# Refining a nanobody against an EthD family reductase

The surface this nanobody covers on its target, an EthD family reductase from a Dehalococcoidia bacterium, is a helical stretch and the strands beside it. A greasy patch there adjoins a cluster of charged side chains.

Target sequence: MSRQRFIYQLTIQCSPQMEAEFNKWYDEVHIPLVMRGGMLKAISRYKVTDAIETNVSKYLTVCEFEDRAAFEKWLASDILAEAKADREKTMGGKDVVWTSRAFYEPMARFGV

Starting nanobody: QVQLVESGGGLVQVGGSLRLSCVVSGSIFSNYEIGWYRQAPGKRREMVADIVLLGHTLYAGSVKGRFTISRDNAKKTSYLQMNNVKPEDTGVYYCRLETQRSYWGQGTQVTVSS

The predicted pose of the binder on its target:
């Protein structure tokens, strides 16, 4: 039975013109950088297919950490500093917006 | 109309100290990330220091142990304390407020002389 992890959840919006460049950079450069050091256990990405509500962002990122302590260690890490520096160099001033950010602790898990 | 205004730049001798300030207006300040970036002549703008989520601080390796970032939420102000400055610290220093998008100041020049 899988152990629940601490979640850092982000949504991202970008212009249609930016999608190819953003997704390539995000998958090939940014995510590998932020995953160094083992504090971040997994990242899952999702693209919206159909939205019921208006103002739904195109992309969802779910980052999994062992626990809140691992998340806070990652926030204070040189790994994140390097990743933020690269994001500014590569994507600074481009039409990509992190539209929401939230963190979640485990509550319950139900499965079949 | 979010505005960021940097101040405190100038000429400083190698090994000296300087304190930069960034005053933010027109936005909520307290929960958003605020940071300092610099651009040397002929180089790209690079991160120097950042206060990120939950108040954690990040530093570029080249300034770690020498520079300290802080904030005063009541004054909507961020500070960069620069100690033991080196010639490579010369450049234009910008503050950045990151909400759902980035806002930048106009920059303040720091020049380190020997």
């Amino acid at each position: 039975m899988s152990r629940q992890r601490f979640i850092y959840q982000l949504t991202i919006q970008c212009s249609p013109q930016m999608e190819a460049e953003f997704n390539k950079w995000y998958d090939e450069v940014h995510i590998p950088l932020v995953m160094r050091g083992g504090m971040l256990k997994a990242i899952s990405r999702y693209k919206v297919t159909d939205a019921i509500e208006t103002n739904v962002s195109k992309y969802l990122t779910v980052c999994e950490f062992e626990d809140r302590a691992a998340f806070e260690k990652w926030l204070a890490s040189d790994i994140l500093a390097e990743a933020k520096a690269d994001r500014e160099k590569t994507m600074g001033g481009k039409d990509v917006v992190w539209t929401s950010r939230a963190f979640y602790e485990p509550m319950a898990r139900f499965g079949v | 109309q979010v505005q960021l205004v940097e101040s405190g730049g100038g000429l400083v001798q190698v090994g000296g100290s300087l304190r930069l300030s960034c005053v933010v207006s027109g936005s909520i300040f307290s929960n958003y990330e605020i940071g300092w970036y610099r651009q040397a002549p002929g180089k790209r703008r690079e991160m120097v220091a950042d206060i990120v989520l939950l108040g954690h601080t990040l530093y570029a390796g080249s300034v770690k142990g020498r520079f300290t970032i802080s904030r005063d939420n009541a004054k909507k102000t961020s500070y960069l304390q620069m100690n033991n400055v080196k010639p490579e610290d010369t450049g234009v220093y910008y503050c950045r407020l990151e909400t759902q998008r980035s806002y930048w100041g106009q920059g303040t020049q720091v020049t380190v002389s020997s």

Residues are numbered sequentially along each chain, without an antibody numbering scheme. The binder's CDR2 loop lies over the patch around target Tyr8, Leu75 and Phe103, while acidic binder residues face target Lys84, Arg87 and Arg101. All structures and binding effects here are computed predictions, not experimental findings.

Each candidate makes replacements in the best design so far and is compared with it.

## Candidate 1: L53Y/H56E

In CDR2, Leu53 packs against target Tyr8, Leu75 and Phe103, while His56 hydrogen-bonds to target Glu72 and rests on Leu75 and Ala76. Introduced into this binder, L53Y/H56E is predicted to be a major setback for binding. No reliable bound arrangement emerges. Tyrosine may crowd the patch, or glutamate may repel target Glu72.

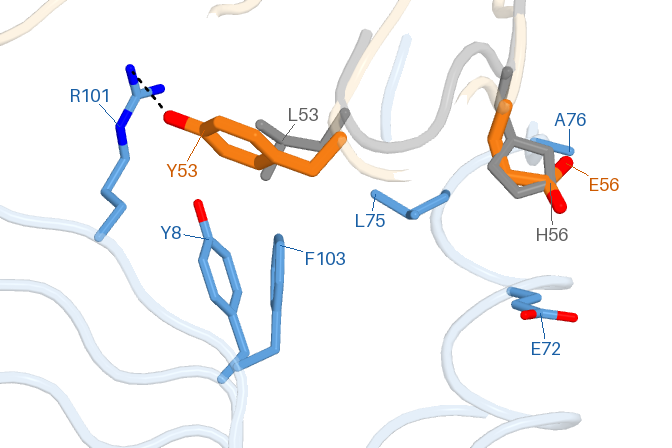
L53Y/H56E near target Tyr8, Glu72, Leu75 and Phe103, with old side chains gray, new ones orange and target residues blue. Each close-up shows one of several predicted models, with close polar atoms joined by dashes; the description keeps to bonds found in a majority of the models.

## Candidate 2: L53V/L54N

Binder Leu54 shares the patch with Leu53, touching target Phe71, Glu72, Leu75 and Phe103. The L53V/L54N form is expected to grip the target far less tightly. Its placement is uncertain, but both replacements remove nonpolar surface, which plausibly weakens the loop's hold.

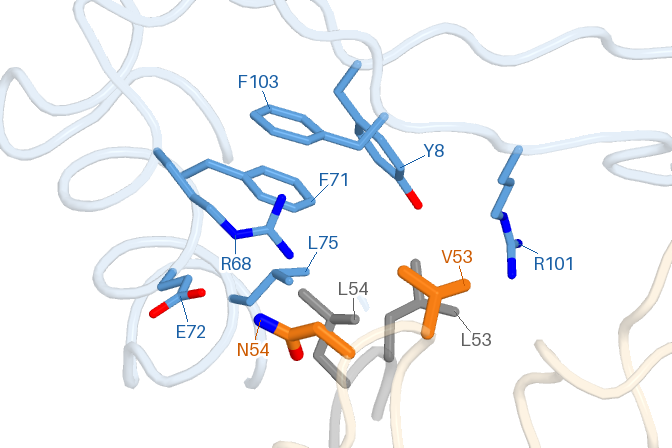
L53V/L54N beside target Tyr8, Phe71, Leu75 and Phe103.

## Candidate 3: L53F/H56T

Phenylalanine replaces the leucine facing target Tyr8, and threonine replaces the histidine bonded to target Glu72. This variant probably binds much worse, according to the model, which cannot place it with confidence. The ring may be too bulky, or threonine too short to reach Glu72. The starting design stays.

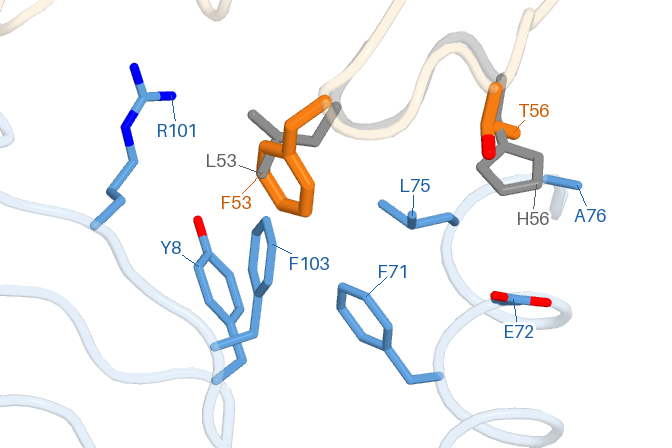
L53F/H56T with target Tyr8, Glu72, Leu75 and Phe103.

## Candidate 4: E33D

Glu33 in CDR1 forms salt bridges with target Lys84 and Arg101. Shortening it to aspartate is a neutral change for predicted binding and is not kept. Asp33 bridges only to Lys84, and binder Arg44 now lies near the like charge of target Lys89. One bridge apparently suffices in this setting.

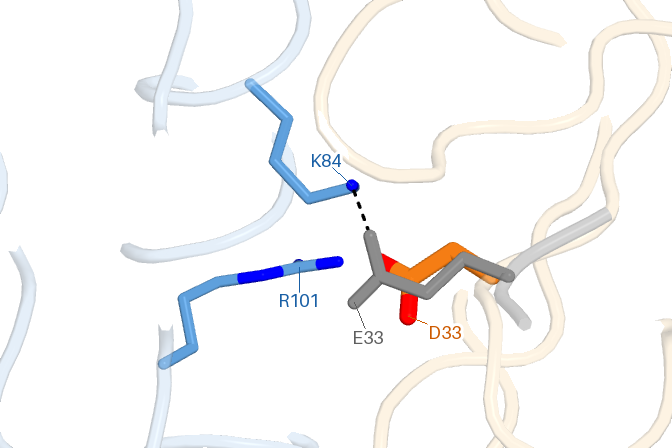
E33D facing target Lys84 and Arg101.

## Candidate 5: L53I/H56Y

The same two CDR2 positions change again: Leu53 on the greasy patch and His56 beside target Glu72. The L53I/H56Y form is predicted to grip more tightly and becomes the best design so far.

Ile53 keeps leucine's three partners. Tyr56 keeps the hydrogen bond and the packing on target Glu72, Leu75 and Ala76, while binder Val52 slips off Leu75. The larger ring may cover the helix better, though this pair alone cannot assign credit.

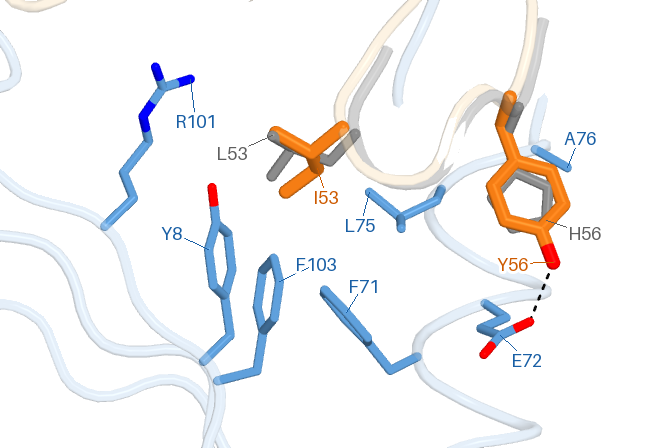
L53I/H56Y against target Tyr8, Glu72, Leu75, Ala76 and Phe103.

## Candidate 6: Y56H/Y59R

Binder Tyr56 bonds to target Glu72, whereas Tyr59, also in CDR2, only grazes target Ala81. The Y56H/Y59R variant is expected to bind worse.

His56 retains tyrosine's partners, and Arg59 finds no lasting one. Elsewhere, binder Met47 and Asp50 lose packing on target Ala85 and Lys84, while binder Arg96 gains a salt bridge to target Glu88 and CDR2 gains some packing. These mixed shifts offer no clear explanation.

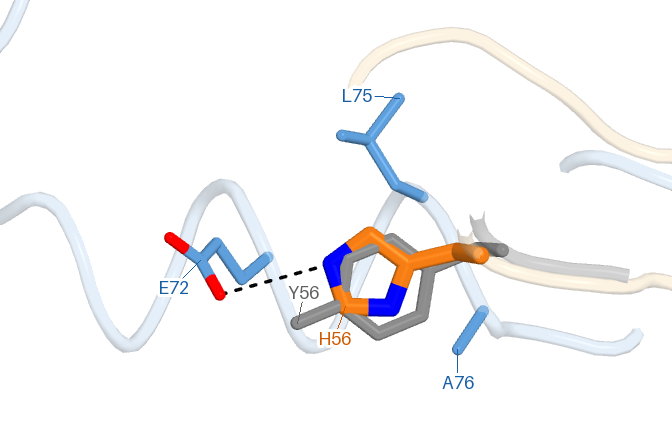
Y56H beside target Glu72, Leu75 and Ala76.

## Candidate 7: Y56F/L58I

Tyr56 offers its hydroxyl to target Glu72, and Leu58, further along CDR2, lies against target Ala76, Leu80, Ala81 and Lys84. Together, these replacements are a predicted setback. Phe56 still packs but cannot make the hydrogen bond, and Ile58 reaches only the two alanines. Either loss could be responsible.

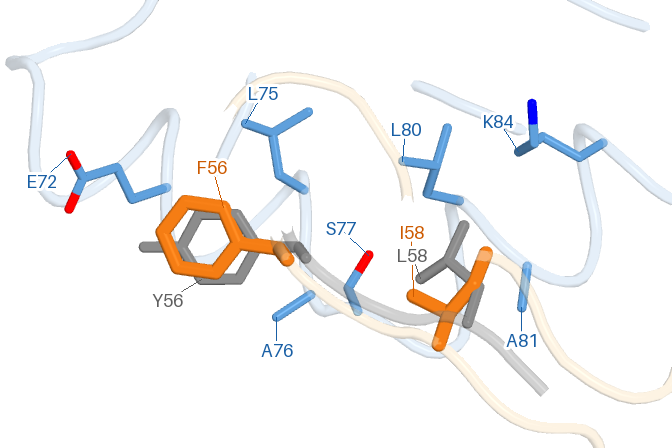
Y56F/L58I along target Glu72, Ala76, Leu80, Ala81 and Lys84.

## Candidate 8: Y32F/L58G

Tyr32 in CDR1 brushes target Arg101, while binder Leu58 covers the helical surface around target Leu80. The Y32F/L58G form has a far weaker predicted grip, with no dependable docking position. Glycine removes a whole packing side chain and loosens the backbone, making it the likelier culprit.

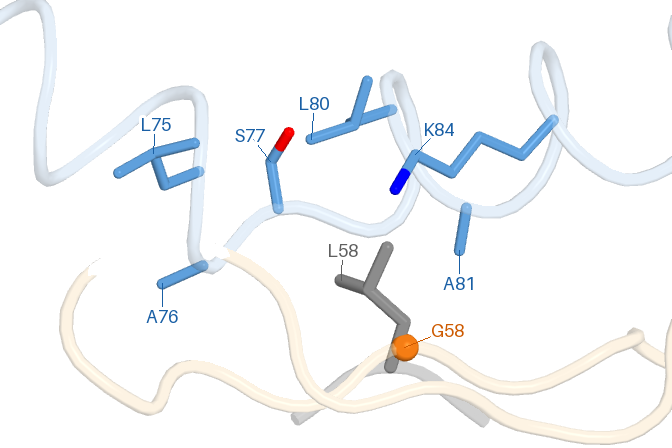
L58G opposite target Ala76, Leu80, Ala81 and Lys84.

## Candidate 9: E33D

Binder Glu33, still paired with target Lys84 and Arg101, is shortened again, now alongside Ile53 and Tyr56. The variant probably binds better, the model suggests, and E33D is carried forward.

This time Asp33 holds both salt bridges. The altered CDR2 may seat the binder so that a shorter, less flexible acid reaches both partners. A replacement's value can depend on the rest of the design.

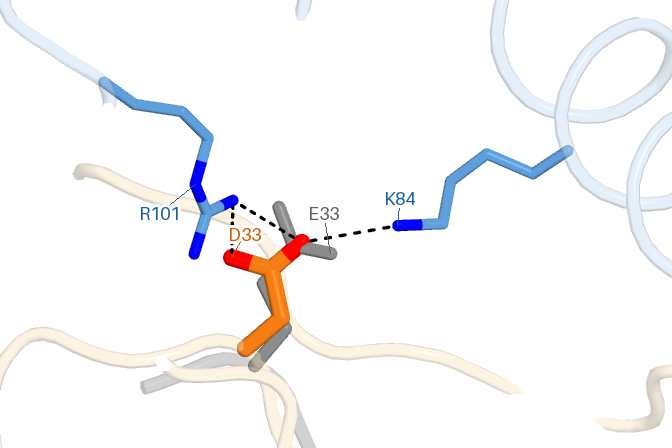
E33D with target Lys84 and Arg101.

## Candidate 10: T99A/S102D

In CDR3, Thr99 lightly touches target Trp98, and Ser102 has no persistent partner. Introduced into this binder, T99A/S102D improves predicted binding, and both replacements are kept.

Ala99 makes the same faint contact and Asp102 makes no steady one, so contacts do not explain the gain. Loop shape or longer-range attraction to the target's basic residues might contribute.

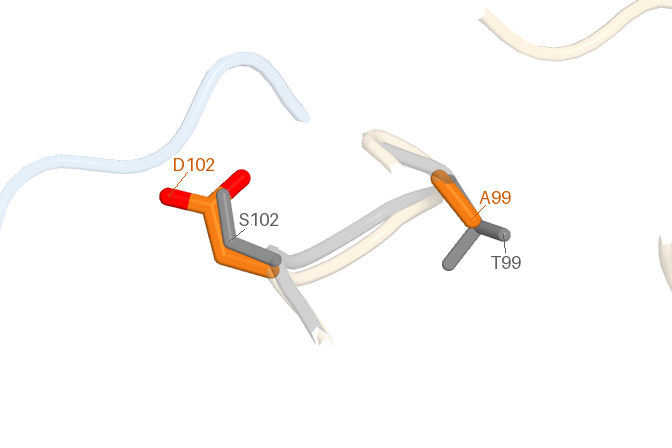
T99A/S102D, with no target residue close enough to be drawn.

## Candidate 11: I53P

Binder Ile53 rests on target Tyr8, Leu75 and Phe103. The I53P form is expected to grip about as tightly, and isoleucine stays. Pro53 touches only Phe103. Its rigid ring may steady the loop enough to offset the lost packing.

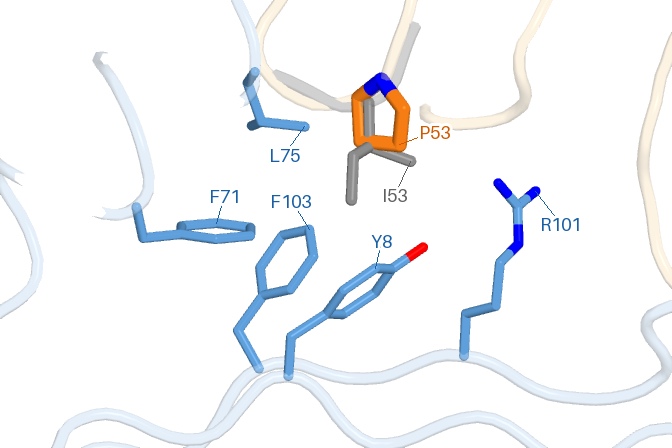
I53P near target Tyr8, Leu75 and Phe103.

## Candidate 12: L54N

Binder Leu54 now packs against target Glu72, Leu75 and Phe103. The L54N variant is predicted to bind far worse. Asn54 leaves Phe103 and merely skims target Arg68, Glu72 and Leu75.

The two side chains are similar in size, so the likely problem is a polar amide on a greasy surface. This replacement alone could account for candidate 2's result.

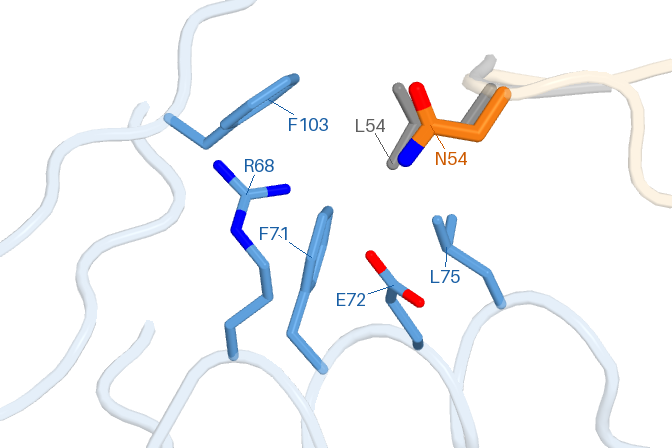
L54N among target Arg68, Glu72, Leu75 and Phe103.

## Candidate 13: Y56L/L58N

Binder Tyr56 bonds to target Glu72, and Leu58 covers target Ala76, Leu80 and Ala81. Replacing them with leucine and asparagine is a large setback for modelled binding, leaving no trustworthy complex. Leucine cannot supply the hydrogen bond, and asparagine presumably suits that nonpolar surface poorly.

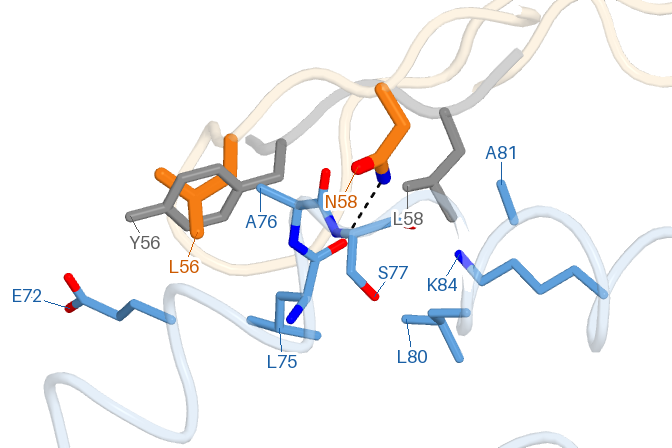
Y56L/L58N beside target Glu72, Ala76, Leu80 and Ala81.

## Candidate 14: V52L/L58I

Val52 in CDR2 sits against target Leu75 and Lys84, near binder Leu58 on target Ala76, Leu80 and Ala81. The V52L/L58I form is predicted to grip much less tightly.

Leu52 trades both partners for target Leu80, Ile58 touches only target Ala81 and Lys84, and binder Arg96 approaches the positive charge of Lys84. Both replacements stay hydrophobic, which suggests that shape matters here too.

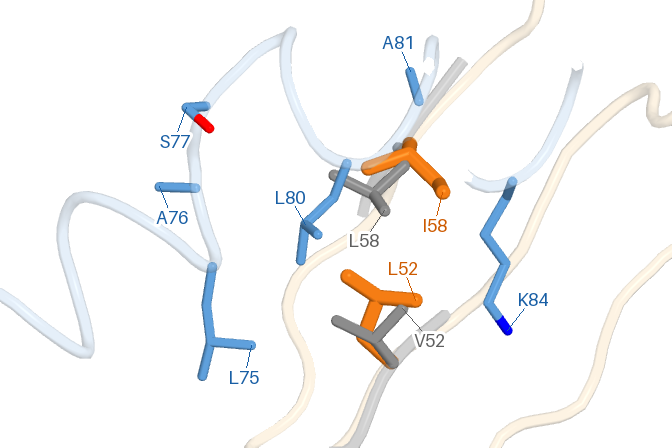
V52L/L58I against target Leu75, Leu80, Ala81 and Lys84.

## Candidate 15: Y32D/Y56H

Binder Tyr32 is at the fringe of target Arg101, and Tyr56 lies on target Glu72, Leu75 and Ala76. By the model's estimate, this variant probably binds far worse.

Asp32 forms no salt bridge with Arg101 and remains marginal, although binder Glu98 now packs against that arginine. His56 loses Glu72 entirely, which may explain part of the drop.

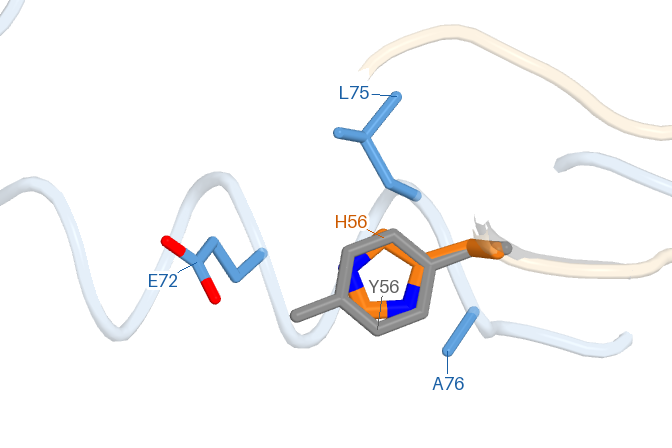
Y56H near target Glu72, Leu75 and Ala76.

## Candidate 16: Y56H

Here the only replacement is at binder Tyr56, which both bonds to and packs on target Glu72. Y56H is a setback for predicted binding. His56 keeps the hydrogen bond and its contacts with target Leu75 and Ala76, but no longer packs on Glu72.

Tyrosine's broader coverage therefore seems useful, and probably contributed to candidate 5. The steeper fall in candidate 15 suggests that Y32D adds a cost of its own.

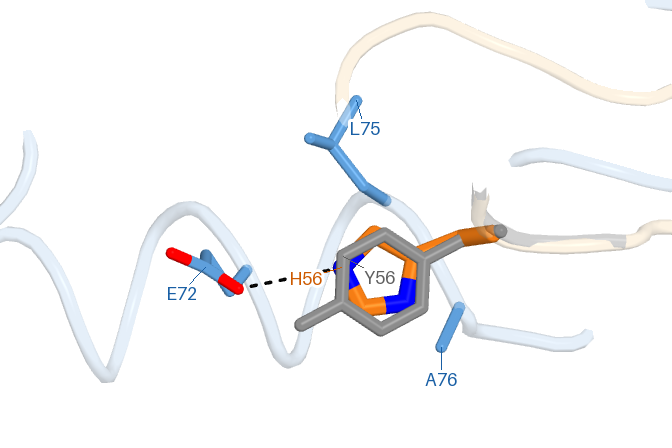
Y56H alone, with target Glu72, Leu75 and Ala76.

## The resulting design

The best design overall is candidate 10, carrying E33D/L53I/H56Y/T99A/S102D. It is predicted to bind far better than the starting nanobody, with a confidently modelled interface.

Final sequence: QVQLVESGGGLVQVGGSLRLSCVVSGSIFSNYDIGWYRQAPGKRREMVADIVILGYTLYAGSVKGRFTISRDNAKKTSYLQMNNVKPEDTGVYYCRLEAQRDYWGQGTQVTVSS

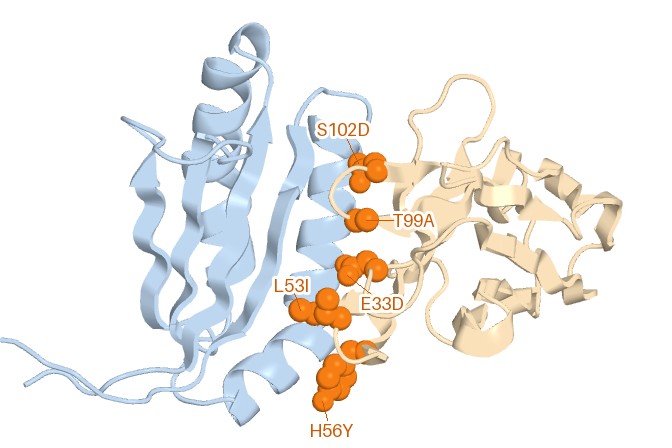
The final complex, with the target pale blue, the binder pale orange and side chains that differ from the start as orange spheres.

## What this target wants

The predictions favor a closely fitted, largely nonpolar CDR2. Binder Leu54 belongs against target Leu75 and Phe103. Position 53 accepts isoleucine or proline, while aromatic rings there appear only in unfavorable pairs. Tyrosine is preferred at 56, where it combines ring packing with a hydrogen bond to target Glu72. Val52 and Leu58 are worth preserving, though neither is tested alone.

Beside the patch, the modelled interface pairs charges. Binder Asp33 meets target Lys84 and Arg101, supported by the unvaried Asp50 and Glu98 around target Lys84 and Arg87. In the framework, Arg45 and Lys64 meet target Glu88 and Asp78. Ala99 and Asp102 in CDR3 are favored as a pair, for unclear reasons.

The predictions argue most directly against asparagine at binder position 54 and histidine in place of Tyr56. On evidence from paired replacements, they also discourage aspartate at 32, a larger residue at 52, loss of the hydrogen-bonding ring at 56, and small, polar or beta-branched residues at 58.